# Fitting a helical minibinder to the ribonuclease VapC

How do you cover a greasy surface when its rim is charged? That is the problem posed by this site on the ribonuclease VapC. Isoleucines and leucines line it, while arginine, lysine, glutamate and exposed loop backbone lie around them. A binder has to bury hydrocarbon without stranding polar groups, and ours sets about it with three helices and 69 residues.

Here is the target: MTVYILDTGAIISRNINLISGNICIPVSVMGEIRKGKLKRNMDEISEYISVIDPSHNFKKLVRKAAEETGDIRVLSETDIDVISAALEISGIIVSDDYAIQNVAGKMGIKYIGVEKETIKKQMEWQFRCTGCRKIYSKFVPVCEICGHAVKRFPK

And here is the starting binder: MIEEVERQLNPRQRRRFRRQIRRLERRGEREMRRAGGDGAAIERIREELAQQLRALAITVFLAALLENN

Predicted structure:
């Protein structure tokens, strides 16, 4: 049975791909949902929703991969939990977030978009100064040569 | 489960949910027609449709919780 890990954006979109399998939600994503006044209605539905708290070791691996891709600063803690949960239980991520998809792809984690459009190839980033166009292998916020911003661009 | 989720929705959300159910059902019907008389394939398609409807209901319910906050 295939397990799908949904991020908050996938839930909000309601443009759900053809998911044929079990849905699993990280504890942190569930926490965002449960802040509402509908807590009492959860009891009858909660039996159908699996929740996972990803282990520290998997989060550590995900953060390292995100540093290498340059996505670490744009991923929230809940985003890290989505990727970590998928790594831990070999689930498929459901998300349109390019940063999540990019880190997942680097780590060999399967993912689908909300509209069942898959990224056909892993995006690889380069970091380029917007002034002098120097290429960096790792993200730096400010160019060492000219002081202009360094931004990521697809290769 | 579908009826319980519907009770949690406002009229606009309920109409959208029913459209999504209908879309999945029509897709499943087309796939079953293409399987012809292959009973094993038809049964797999029926089971897959049931799983898809369950996943839809869960995600619609979660989305409604977020909207009603």
């Amino acid at each position: 049975m295939t397990v799908y890990i949904l991020d908050t954006g996938a839930i909000i979109s309601r443009n759900i791909n053809l998911i044929s399998g079990n849905i699993c939600i990280p504890v942190s994503v569930m926490g965002e949902i449960r802040k509402g006044k509908l807590k009492r209605n959860m009891d009858e539905i909660s039996e159908y929703i699996s929740v996972i708290d990803p282990s520290h070791n998997f989060k550590k691996l995900v953060r390292k991969a995100a540093e290498e891709t340059g996505d670490i600063r744009v991923l929230s803690e809940t985003d890290i939990d989505v990727i970590s949960a998928a790594l831990e239980i070999s689930g498929i991520i459901v998300s349109d977030d390019y940063a999540i998809q990019n880190v997942a792809g680097k780590m060999g984690i399967k993912y689908i978009g909300v509209e069942k459009e898959t990224i056909k190839k892993q995006m690889e980033w380069q970091f380029r100064c917007t002034g002098c166009r120097k290429i960096y292998s790792k993200f730096v916020p400010v160019c060492e040569i000219c002081g202009h911003a360094v931004k990521r661009f697809p290769k | 489960m579908i009826e319980e989720v519907e009770r949690q929705l406002n009229p606009r959300q309920r109409r959208r949910f029913r459209r999504q159910i209908r879309r999945l059902e029509r897709r499943g019907e087309r796939e079953m027609r293409r399987a012809g008389g292959d009973g094993a394939a038809i049964e797999r398609i029926r089971e897959e449709l049931a799983q898809q409807l369950r996943a839809l209901a869960i995600t619609v319910f979660l989305a409604a919780l977020l909207e009603n906050n």

Every structure and effect we discuss is computed by comparing predicted interfaces, and none is measured. Each mutant is built on the best design so far, which we call the template. Substitutions always refer to the binder.

## 1. F61->Y

Benchmarked against the template, F61->Y ranks about equally for predicted binding. In helix 3, the phenylalanine touches target M42 and I45. Tyrosine keeps only I45, and its hydroxyl finds no hydrogen bond to the target. We keep phenylalanine.

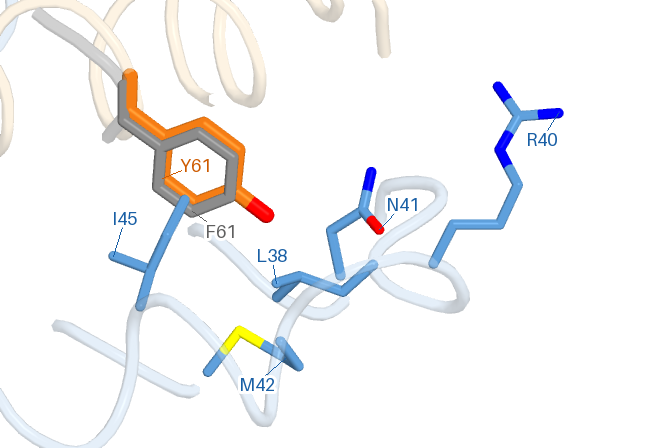
F61->Y beside target M42 and I45, with the old side chain gray, the new one orange and target residues blue. Dashes in these pictures mark polar contacts in a single prediction; only those that persist from model to model count as bonds in the text.

## 2. R16->W/R27->I/Q51->H/Q52->G

The predicted affinity of this mutant decreases. The template's arginines lie against target R14 and L18, and both glutamines meet target S20, Q51 through a hydrogen bond. The mutant cannot be placed reliably, so we cannot say which change matters.

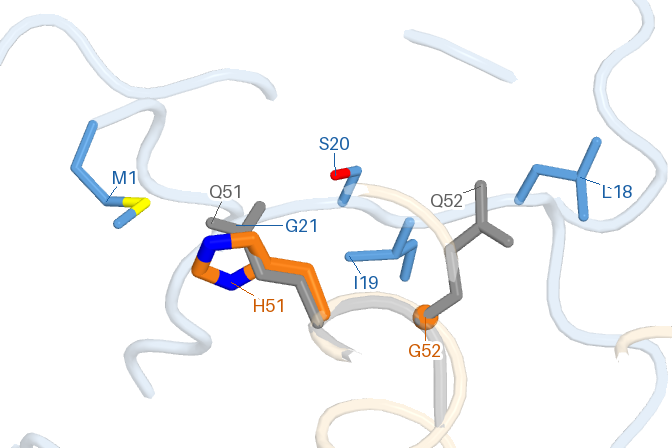
Q51->H/Q52->G near target L18 and S20, with the mutant laid onto the template's pose.

## 3. R54->K

With R54->K, the modelled association is roughly on par with the template's. Arginine has no steady partner here, whereas lysine rests against target Y48. The charge is conserved, the new contact brings no clear gain, and arginine stays.

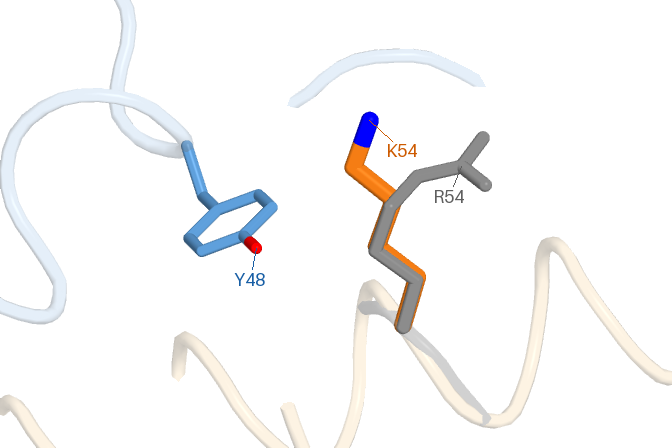
R54->K beside target Y48, with the old binder laid onto the new pose.

## 4. Q13->M/L24->F/A63->I

Against the template, this mutant ranks lower for predicted binding. Q13 and L24 only graze the target, but A63 sits directly against target I11 and R14. A branched side chain may crowd that spot, though without a trustworthy pose this remains a guess.

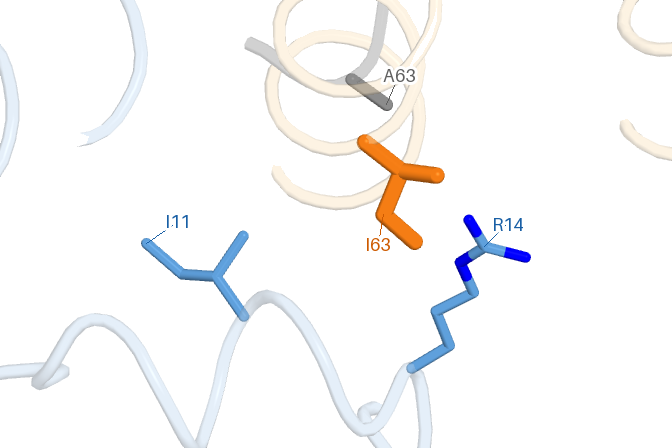
A63->I beside target I11 and R14.

## 5. E4->F/R54->F/A63->L

Here the computed affinity decreases. The mutant removes a likely repulsion between binder E4 and target E44, replaces the idle R54 and enlarges A63. Its placement is uncertain. Notice that it shares a bulkier residue 63 with the previous mutant, although neither isolates that change.

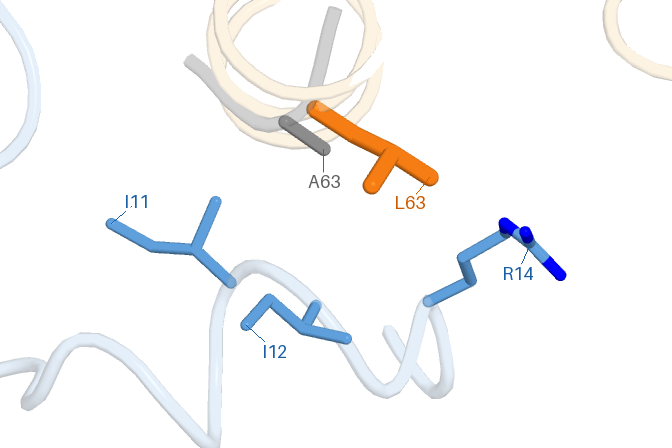
A63->L among target I11, I12 and R14.

## 6. E4->L/Q13->E/T59->V

For this binder, predicted association is favored over the template. Leucine removes the negative charge near target E44, which now forms a salt bridge with binder R7. Valine swaps threonine's hydroxyl for a methyl, keeping target I16 and exchanging target L6 for I11. E13 has no steady contact.

Less repulsion and a greasier contact are both plausible explanations. All three substitutions enter the template.

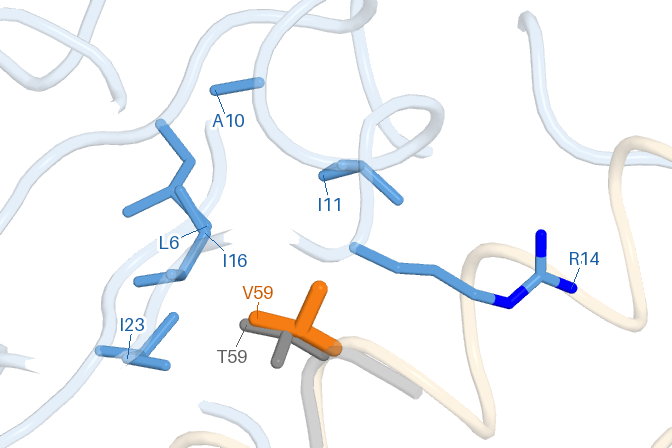
T59->V among target L6, I11 and I16.

## 7. V60->N/F61->L/N68->H

Benchmarked against that new template, this mutant ranks higher for predicted binding. Residues 60 and 68 hardly reach the target before or after, and leucine keeps only target I45 where phenylalanine also met M42 and I49.

Those contacts do not explain the gain, but a new salt bridge between binder E13 and target R14 may contribute. We carry all three forward.

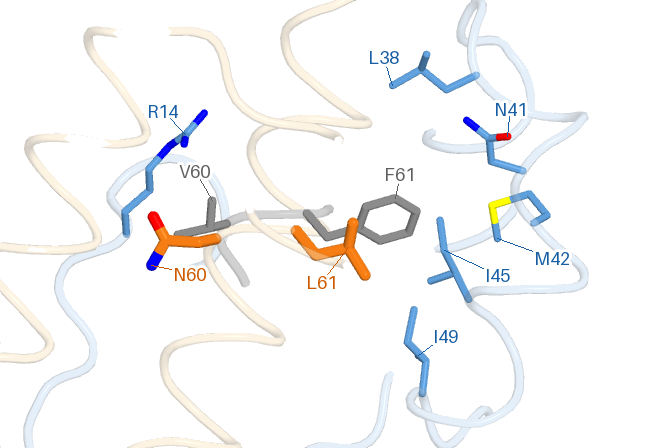
V60->N/F61->L near target R14, M42, I45 and I49.

## 8. L4->Y/Q52->R/A63->L

This mutant's expected affinity decreases. Tyrosine adds a hydrogen bond to target E44, arginine trades a bond to target S20 for one to the N17 backbone, and leucine reaches target I12.

Meanwhile, target R14 loses its salt bridge to binder E13 and its backbone bond to binder Q20. Perhaps bulk at 63 disturbs that arrangement, outweighing the new contacts.

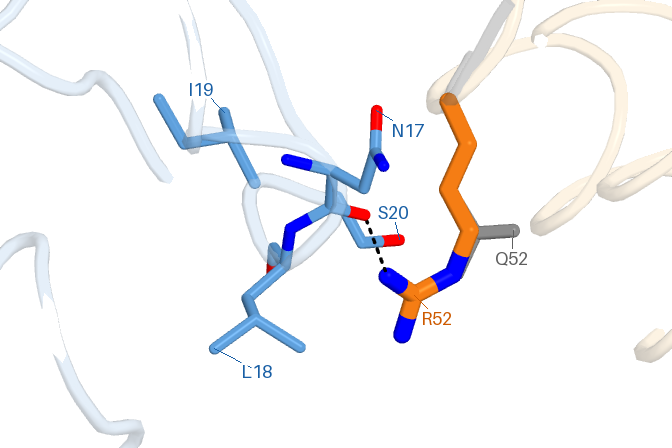
Q52->R beside target N17 and S20.

## 9. Q52->I

With Q52->I alone, modelled association is disfavored relative to the template. Isoleucine still touches target S20 but cannot make glutamine's hydrogen bond to it. Other contacts shift too, with binder R27 leaving target L18. The lost bond may matter in this template, and glutamine stays.

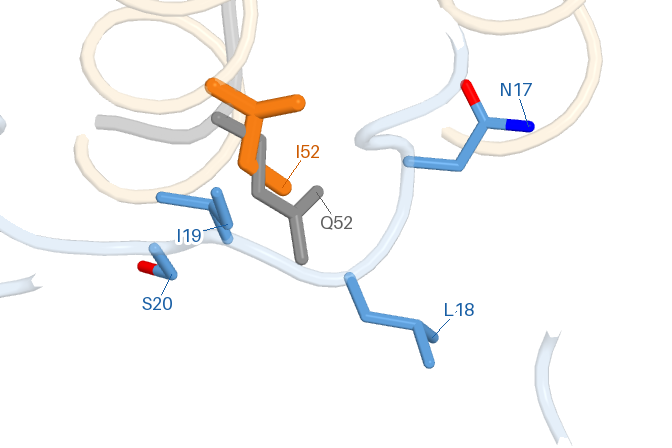
Q52->I beside target L18 and S20.

## 10. Q51->A/A55->N/L62->M/N69->Q

Compared with the template, this mutant ranks higher for predicted binding. Look at N55: where alanine offered only nonpolar contact, the amide hydrogen-bonds to the backbone of target I19 and G21 while still touching I23. Satisfying exposed backbone is an attractive explanation, though we cannot separate four substitutions.

A51 stays against target S20, and M62 keeps target I11, I33 and I49 but loses I25. Q69 keeps the backbone bond to target E32 and moves from target G36 to K35. Binder Q52 loses its bond to S20. This mutant becomes the template.

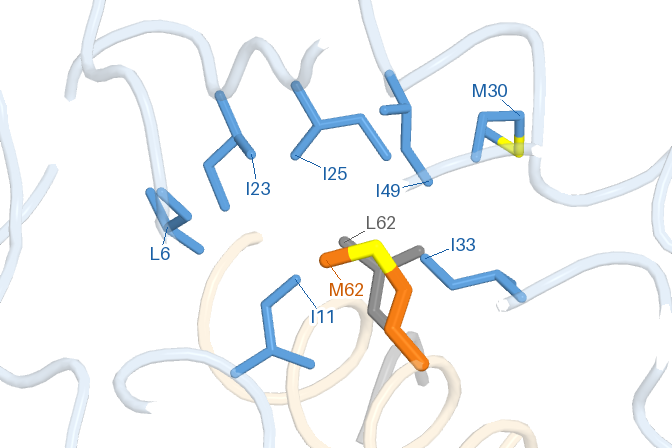
L62->M among target I11, I25, I33 and I49.

## 11. E13->P/R27->H/L66->E

Predicted affinity decreases sharply, and no dependable pose emerges. Proline removes the salt bridge to target R14 and may distort helix 2, while histidine replaces an arginine lying on target L18. Glutamate puts a charge where leucine met target I11, I12 and I33, right beside the acidic E32. Any of these could be costly.

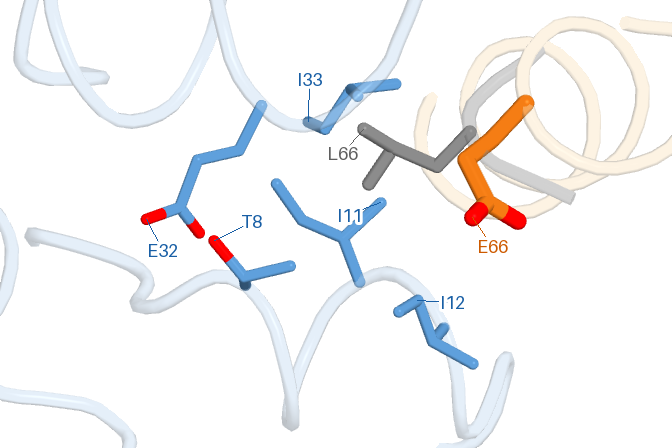
L66->E near target I11, I12, E32 and I33.

## 12. R16->E/L61->S/E67->R

For this mutant, computed association is disfavored. You might expect E16 to attract target R14, but it makes no steady contact, whereas arginine leaned against R14 despite the shared charge. R67 turns a salt bridge with R14 into a likely repulsion. Serine still meets target I45, with less hydrocarbon to offer. The template stands.

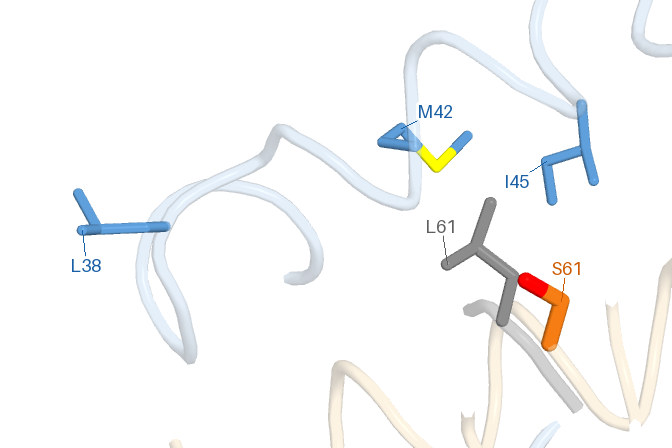
L61->S near target L38, M42 and I45.

## 13. Q52->T/N55->Y/M62->A

Set against the template, this mutant ranks far lower for predicted binding. Threonine shortens a residue touching target L18 and S20, tyrosine removes the amide that bonds to the target loop, and alanine withdraws a long side chain from three target isoleucines. The pose is unresolved, but losing two likely anchors together would fit so large a drop.

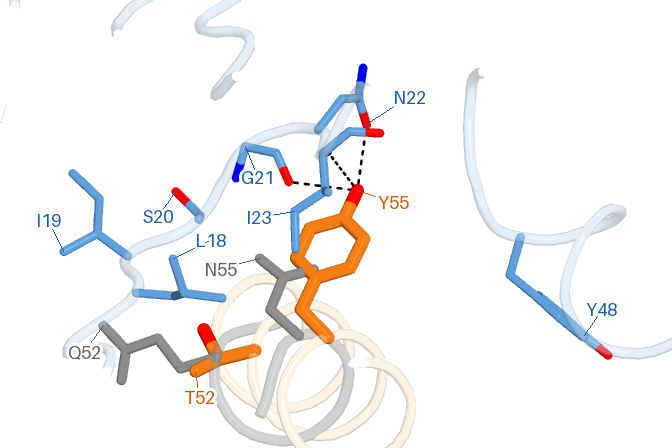
Q52->T/N55->Y along target L18 to I23.

## 14. L56->A

The predicted affinity of L56->A increases. Leucine only brushes target R14, and alanine has no steady contact. Elsewhere, binder Q20 gains contact with target N17, and binder L4 with target E44. Trimming this side chain may let its neighbors settle more closely. Alanine joins the template.

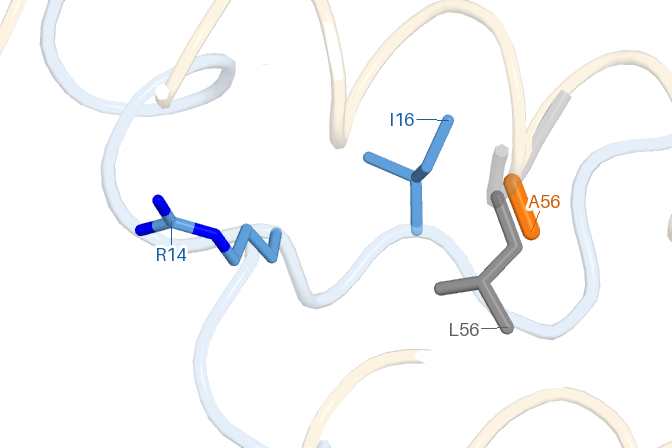
L56->A near target R14 and I16.

## 15. R16->E/I58->D/L66->M

Modelled association is strongly disfavored for this mutant, which cannot be positioned with confidence. E16 replaces the arginine against target R14, and methionine is a fairly conservative replacement for L66. Aspartate puts a charge where isoleucine met target Y48 and I49. Burying charge is expensive, so that is our main suspect, though an unproven one.

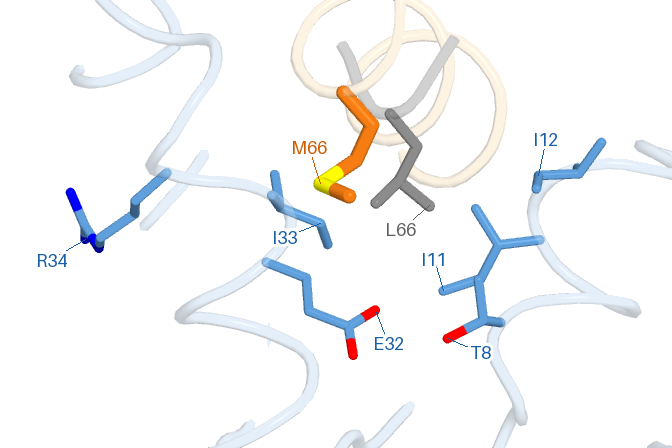
L66->M near target I11, I12 and I33, with the mutant laid onto the template's pose.

## 16. L24->I/Q52->I/L66->I

Benchmarked against the template, this mutant ranks higher for predicted binding. I24 keeps target N17, I52 keeps target L18 and S20, and I66 keeps target I12 and I33 while releasing I11 and E32. The contacts offer no obvious reason for the gain.

Remember that Q52->I alone was unfavorable. By now glutamine has already lost its bond to S20, so replacing it may cost less, or the other substitutions may compensate. All three go forward.

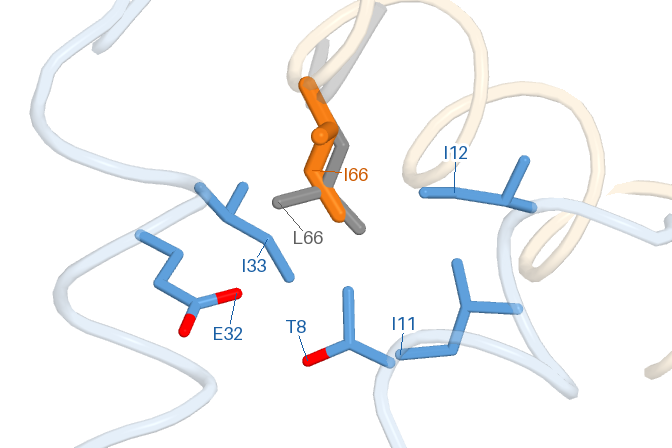
L66->I among target I11, I12, E32 and I33.

## 17. A56->L

With leucine restored, expected affinity decreases. Alanine grazes target I16, and leucine grazes target R14 instead. Binder R16 loses contact with R14, and binder Q20 loses its hydrogen bond to target N17. The comparison now favors alanine in both directions, probably through its effect on neighbors, so we keep it.

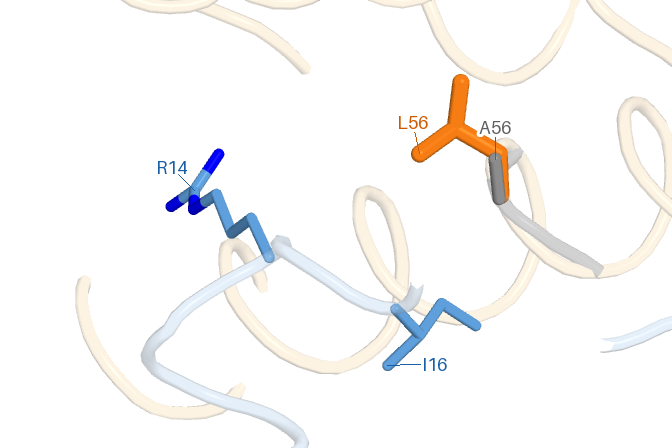
A56->L near target R14 and I16.

## 18. R27->K/A51->G/R54->A

For this binder, predicted association is disfavored relative to the template. Lysine loses arginine's bond to the backbone of target N17 and scarcely reaches L18. Glycine loosens the contact with target S20, and alanine gives up target Y48. These small losses may add up, and glycine may also weaken helix 3.

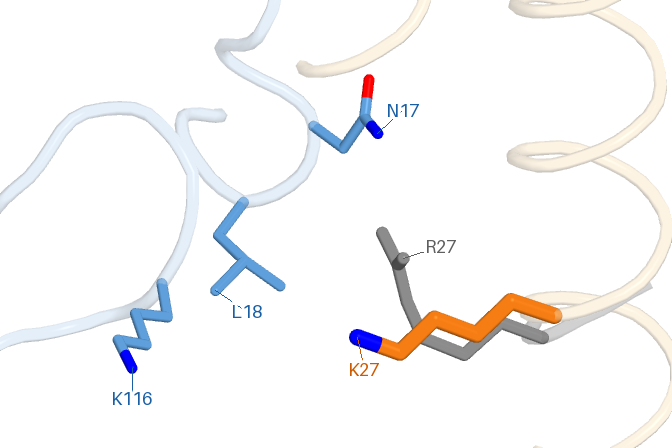
R27->K near target N17, L18 and K116.

## 19. L4->I/R27->S/I66->W

Against the template, this mutant ranks far lower for predicted binding. I4 leaves target E44 and only skims I45, serine abandons target N17 and L18, and binder Q8 loses its bond to target N41. Tryptophan keeps target I12 and I33 and reaches R128, but may be too bulky. The template is unchanged.

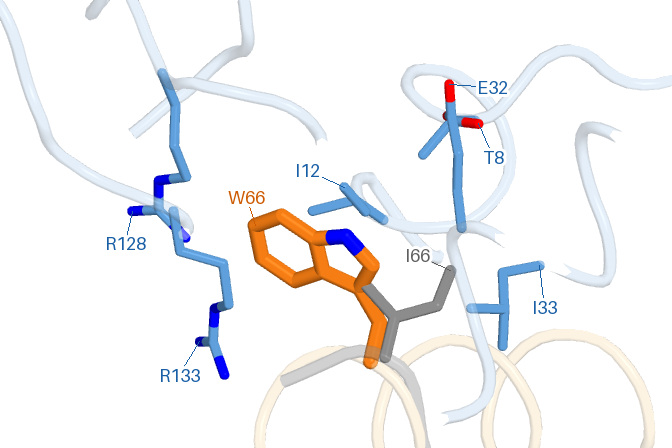
I66->W near target I12, I33 and R128, with the old binder laid onto the new pose.

## What this target asks of a binder

The best design is mutant 16, which ranks far above the start for predicted binding and has a confidently modelled interface.

Its sequence is: MIELVERQLNPRERRRFRRQIRRIERRGEREMRRAGGDGAAIERIREELAAILRNAAIVNLMAALIEHQ

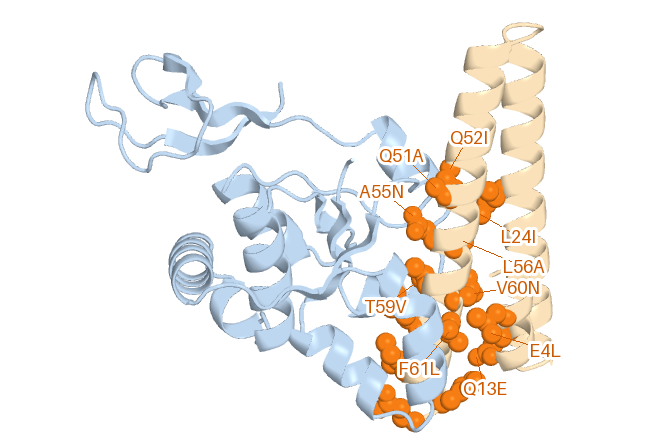
The final complex, with the target pale blue, the binder pale orange and side chains that differ from the start as orange spheres.

The predictions favor a nonpolar face on helix 3. Binder I58, V59, L61, M62, L65 and I66 cover the target's isoleucines, along with L38 and Y48. They also favor small residues at 56 and, less certainly, at 63.

Around that face, the favored design matches each polar group with a partner. Binder N55 bonds to the backbone of target I19 and G21, binder Q20 and R27 hold the loop around target N17, and binder Q69 bonds to the backbone of target E32. Binder E13 and E67 pair with target R14, while the neutral binder L4 sits by target E44.

The predictions argue against charge at 58 or 66, extra bulk at 56 or 63, shrinking 62, replacing R27 or N55, and a positive residue at 67. Of these, only position 56 is tested alone, so treat the others as leads drawn from combined substitutions.